# Shaping a minibinder against a VRR-NUC domain

The target is a VRR-NUC domain protein, possibly a single domain of a longer chain. The site spans strands, neighboring loops and a helix, and the 74-residue binder meets it with two helices.

Target sequence: MRAIIQQTERSVNRKMLERDIEKKLVAGVKKLGGRAYKFVSPGNIGVPDRIVIWPDGSIEFIELKTAKGQLSKTQATQIARLQAMECNVHILYGMDAVNAYLNVRSMKHGV

Starting binder: MEENMNVEELKEDIEMIEFFIEMIEKIVKEREEAGDDDEISKRWNRAFKAIIMFFKKQLEKVKKRLEEAEKEEQ

Folding the sequences together gives this model.
Amino acid sequence: MRAIIQQTERSVNRKMLERDIEKKLVAGVKKLGGRAYKFVSPGNIGVPDRIVIWPDGSIEFIELKTAKGQLSKTQATQIARLQAMECNVHILYGMDAVNAYLNVRSMKHGV
Amino acid sequence: MEENMNVEELKEDIEMIEFFIEMIEKIVKEREEAGDDDEISKRWNRAFKAIIMFFKKQLEKVKKRLEEAEKEEQ
Repeated sequence: MRAIIQQTERSVNRKMLERDIEKKLVAGVKKLGGRAYKFVSPGNIGVPDRIVIWPDGSIEFIELKTAKGQLSKTQATQIARLQAMECNVHILYGMDAVNAYLNVRSMKHGV
Repeated sequence: MEENMNVEELKEDIEMIEFFIEMIEKIVKEREEAGDDDEISKRWNRAFKAIIMFFKKQLEKVKKRLEEAEKEEQ
């Protein structure tokens, strides 16, 4: 009983943290002059669900995870395929990784 | 590549790249229909078109690999 309650609370907290991470990425990219698009396709299981496009013509595939999140086998396979096609793919674990990502881009794209 | 990709895997990659191209082309079409013709909008359209060309280049590479893989199956 206690373990079930703790697991439920942990699941809710993880979901809220993922939403906060997504909001930070989207808002941060927009502030730096880029655009974050949600990528949703029924036939593309495991593909990163965010695409960031910059006005210099660069594109980045972004997979967001909580700090302790893990890639599924399907996600890892699709990321490797994208990388083999010379795509830029970033897996960002937690808010600190998103902040670091945005900091690097603030030096490159500037606001 | 890690290994020779089989025909099914190459077809899946083609479908994925074609979906990316279609997604970006839809964005460009919507922006052009909005009628914005300022320099910022032109820069963005140029950026999107460059991304489309990148994916078209990758698509051609995968299509060539598919043709070769289909010949090996004969």

All structures and outcomes here are computed, and none is measured. Each trial mutates the reference, the best binder so far, and is compared with it.

## 1. What does M to Q at position 23 do?

Predicted affinity increases greatly, and this becomes the reference. The first-helix glutamine packs against target F39 as methionine did, while binder I24 and I27 now reach that ring too. The more polar side chain may let the helix settle better.

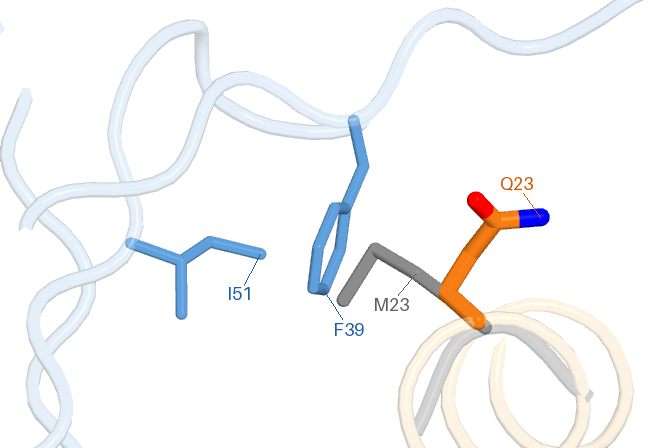
M to Q at position 23 near target F39 and I51, with the old side chain gray, the new one orange and target residues blue. Each close-up shows one of several predicted models, with close polar atoms joined by dashes; only those that persist from model to model count as bonds in the text.

## 2. What about E to Q at position 12 with R to M at position 31?

The pair is expected to enhance affinity and is carried forward. Position 12 trades a salt bridge with target R81 for a hydrogen bond. Position 31, previously without steady contact, grazes target R35, and losing its positive charge may ease repulsion. Neither mutation can be credited alone.

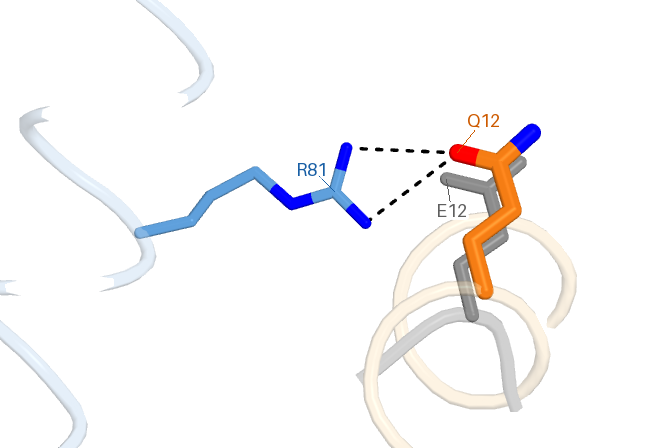
E to Q at position 12, beside target R81.

## 3. How does M to T at position 16 fare?

Predicted affinity is about level, so the reference stays. Threonine keeps target V47, loses L82 and hydrogen-bonds to target N44, while binder Q12 loses its bond to R81. These changes may cancel.

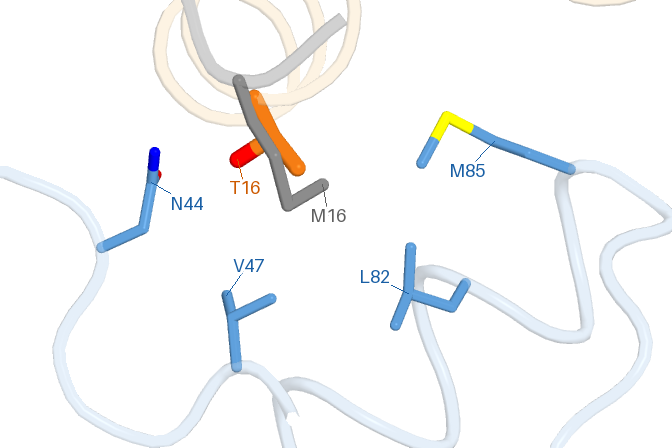
M to T at position 16, with target N44, V47, L82 and M85.

## 4. What follows from M to I at position 31 with F to Y at position 48?

The calculation shows no clear preference, and neither is kept. Position 31 loses its faint contact with target R35. In the second helix, tyrosine preserves the packing on target Y37 and I53 and adds hydrogen bonds to R35 and Y37, without evident benefit.

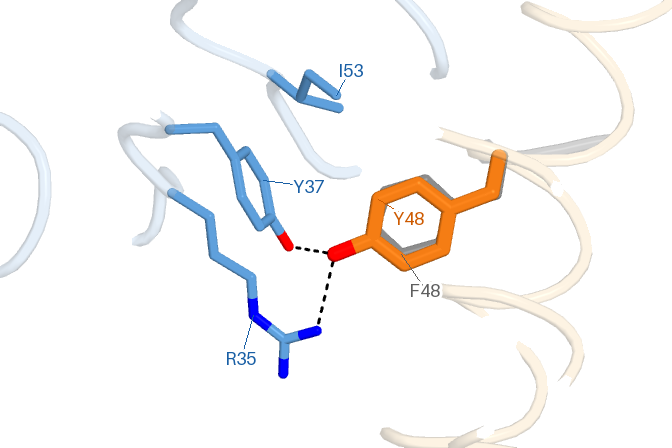
F to Y at position 48, with target R35, Y37 and I53.

## 5. What happens with F to M at position 54?

The variant is predicted to bind more weakly and is dropped. Phenylalanine rested on target C87, whereas methionine only brushes I59. Binder K61 also loses its salt bridge to target E86, suggesting a looser hold on that loop.

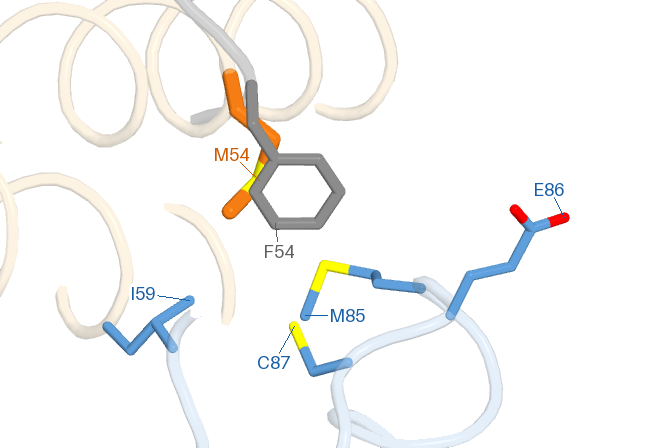
F to M at position 54, with target I59, M85, E86 and C87.

## 6. How do F to L at position 19 and I to R at position 51 compare?

The calculation disfavors them, so the reference stands. The binder shifts, and position 19 moves from target F39, V40 and S41 to P42, I45 and V47. Binder position 51 gives up packing on target I53, G57 and I59 for glancing contacts. Charged arginine probably suits this nonpolar patch poorly, though either mutation could be responsible.

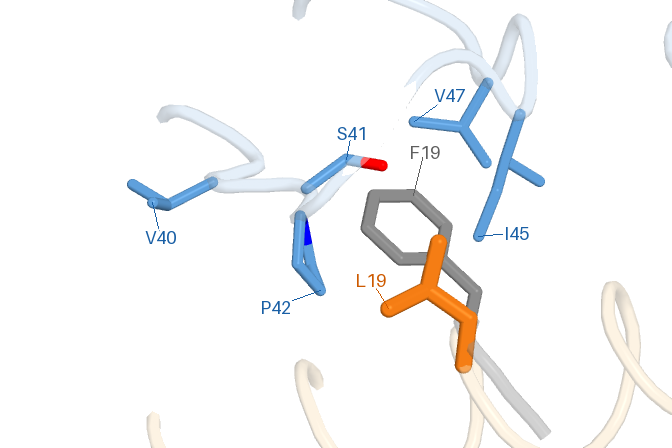
F to L at position 19, with the old binder overlaid on the new pose, near target V40, P42, I45 and V47.

## 7. What about E to F at position 9 with F to L at position 20?

Expected affinity hardly moves, and the pair is set aside. Binder F9 keeps the backbone hydrogen bond to target R81 and adds packing on T77 and R81. Position 20 leaves target V47, I51 and F61 for F39, which binder Q23 and I27 no longer touch.

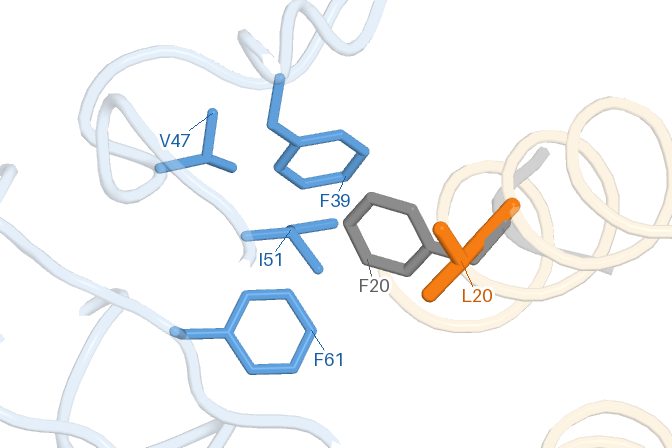
F to L at position 20, with target F39, V47, I51 and F61.

## 8. What does R to P at position 43 do?

It is expected to reduce affinity sharply and is discarded. Arginine lay against target P55, which proline scarcely reaches, and distant contacts with target F39 and E86 disappear. Proline lacks a backbone hydrogen-bond donor and may distort the second helix.

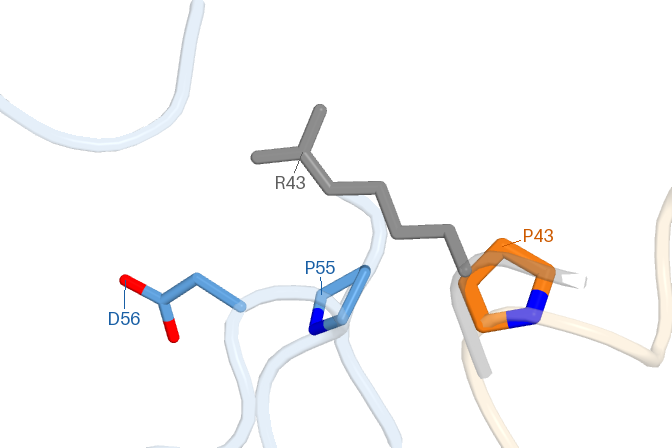
R to P at position 43, beside target P55 and D56.

## 9. How does A to G at position 50 fare?

The prediction is essentially unchanged, as is the reference. Neither residue touches the target steadily, which probably explains the indifference.

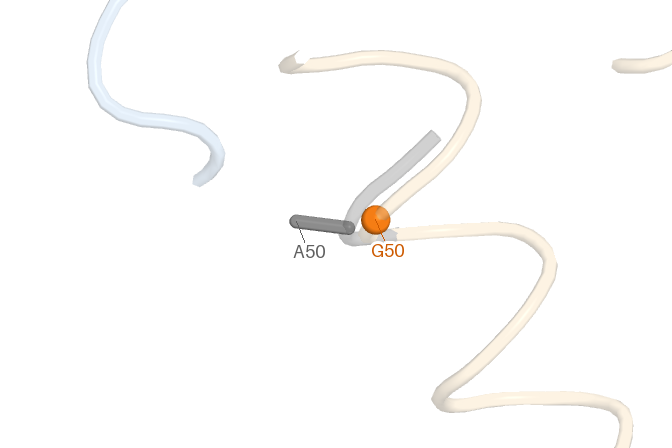
A to G at position 50, with no target residue close enough to draw.

## 10. What comes of F to L at position 20 with F to K at position 54?

This variant is expected to be a stronger binder and becomes the reference. Leucine again moves to target F39, while lysine exchanges packing on C87 for a hydrogen bond to the M85 backbone. The pose shifts: binder E15 gains target I45 and M16 gains Q78, while D13's salt bridge with R81 becomes a packing contact. Leucine brought no gain alongside F9, so lysine or the combination may matter, but neither is tested alone.

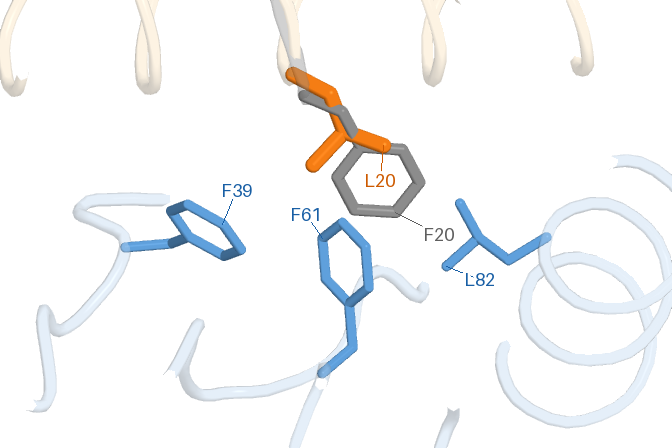
F to L at position 20, with the old binder overlaid on the new pose, near target F39, F61 and L82.

## 11. What about E to Q at position 15 with F to M at position 19?

Predicted affinity decreases, and neither is retained. As the binder shifts, position 15 swaps packing on target I45 for a hydrogen bond to N44. Phenylalanine covered target F39, V40, S41, I45 and V47, but methionine reaches only P42. That lost coverage is a plausible cause.

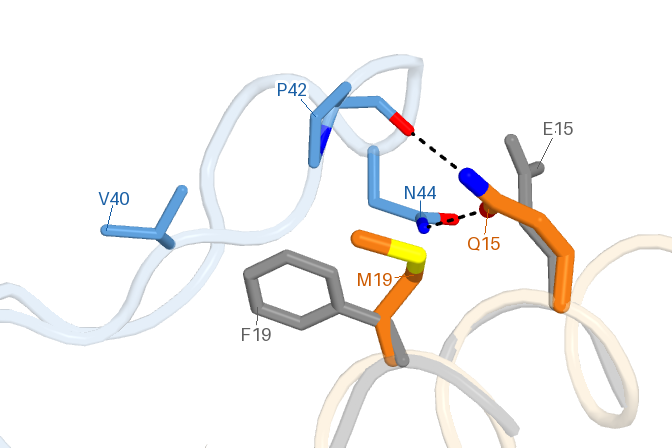
F to M at position 19 and E to Q at position 15, with the old binder overlaid on the new pose, near target V40, P42 and N44.

## 12. How do W to E at position 44 and I to L at position 51 compare?

They are predicted to bind about as well as the reference, which remains. Tryptophan spread over target G34, R35, I53, W54 and P55, hydrogen-bonding to the W54 backbone. Glutamate keeps I53 and forms a salt bridge with R35, perhaps compensating. Leucine preserves the packing on target I59 and F61.

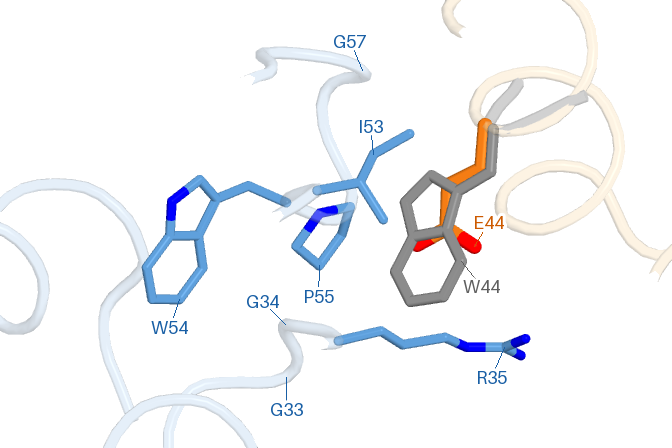
W to E at position 44, with target R35, I53, W54 and P55.

## 13. What happens with F to Y at position 19 and I to S at position 51?

The calculation strongly disfavors the pair, which is dropped. It cannot place this binder reliably, so the new contacts are unknown. Both mutations put hydroxyls where nonpolar side chains packed, at the target's F39 loop and at I59 and F61, but the cause is uncertain.

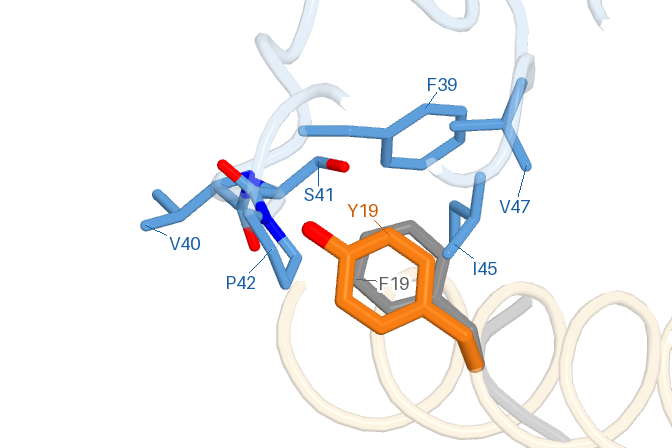
F to Y at position 19, with the variant overlaid on the earlier pose, near target F39, V40, S41, I45 and V47.

## 14. What follows from F to M at position 19 with Q to H at position 23?

A much weaker binder is expected, so the reference holds. In a shifted pose, methionine retains only target S41. Histidine loses glutamine's packing on F39 and its hydrogen bond to the V40 backbone, merely skimming target Y37, K38 and I51. Weakening both holds on this loop may explain the large drop.

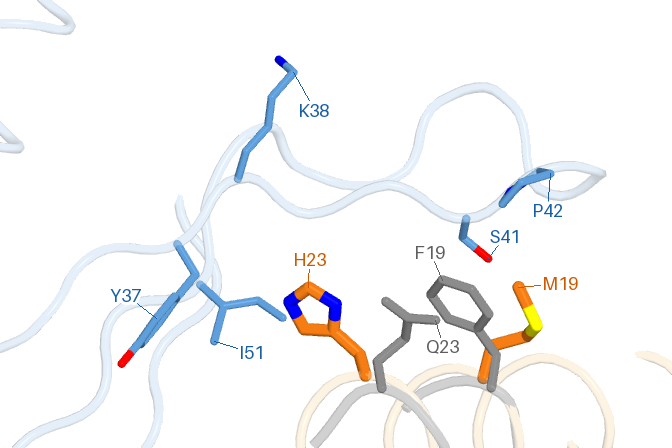
F to M at position 19 and Q to H at position 23, with the old binder overlaid on the new pose, near target Y37, K38, S41, P42 and I51.

## 15. What does W to M at position 44 do?

Predicted affinity stays similar, and the mutation is not adopted. Methionine loses target G34 and the backbone hydrogen bond but still covers R35, I53, W54 and P55, apparently well enough. Binder S41 gains a hydrogen bond to R35.

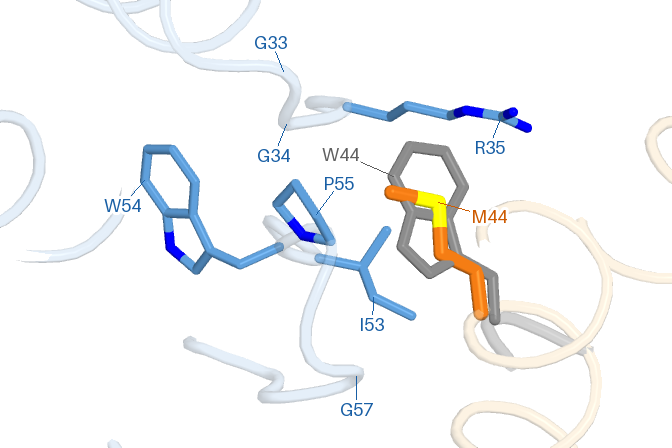
W to M at position 44, with target G34, R35, I53, W54 and P55.

## 16. What about I to V at position 27 with A to S at position 47?

The calculation rates them about even with the reference, which stays. Valine still meets target Y37. Serine keeps alanine's contact with target G57, adding a hydrogen bond to its backbone and packing on I59.

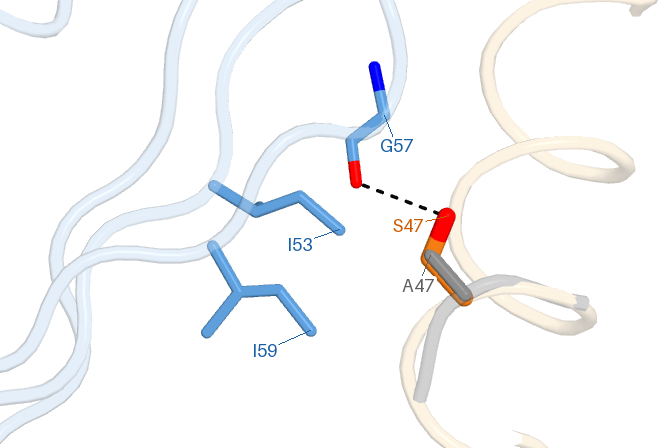
A to S at position 47, with target I53, G57 and I59.

## 17. How does W to E at position 44 fare alone?

Little change in affinity is predicted, so tryptophan remains. Glutamate again pairs with target R35 and packs on I53, suggesting that a salt bridge can replace the ring's broad contact.

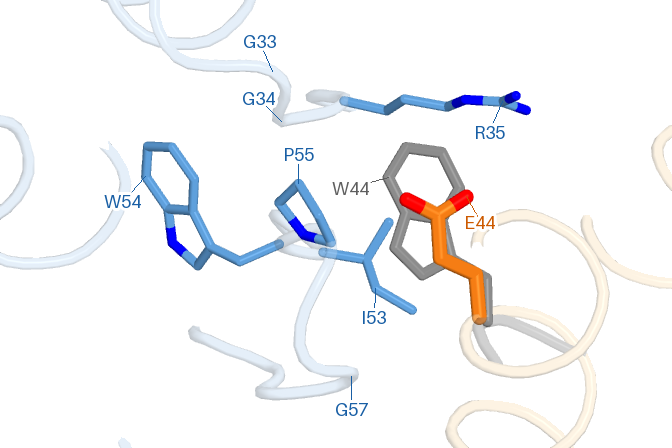
W to E at position 44, with target R35, I53, W54 and P55.

## Which design ranks highest?

The trial 10 design does, carrying Q12, L20, Q23, M31 and K54. It has a confidently modelled interface and is predicted to bind far more tightly than the start.

Final binder: MEENMNVEELKQDIEMIEFLIEQIEKIVKEMEEAGDDDEISKRWNRAFKAIIMKFKKQLEKVKKRLEEAEKEEQ

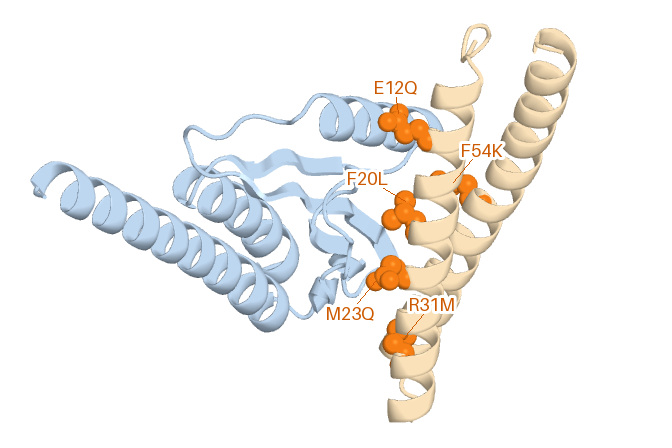
The final complex, with the target pale blue, the binder pale orange and side chains that differ from the start as orange spheres.

## What does this target want from a binder?

On the binder's first helix, the predictions favor phenylalanine at 19 across the target's F39 loop and glutamine at 23 beside it. They also favor two pairings: neutral Q12 with M31, and L20 with K54, whose lysine reaches the target's M85 backbone.

On the second helix, the favored designs keep aromatic residues at 48 and 55 and an aliphatic one at 51, covering target Y37, I53, I59 and F61. Position 44 accepts either broad packing or an acid facing target R35. Extra hydrogen bonds from 16, 47 or 48 bring no clear predicted gain.

The predictions argue against proline at binder position 43 and methionine replacing phenylalanine at 54. Replacing F19, or placing arginine or serine at 51 or histidine at 23, also looks risky, though those mutations appear only in pairs.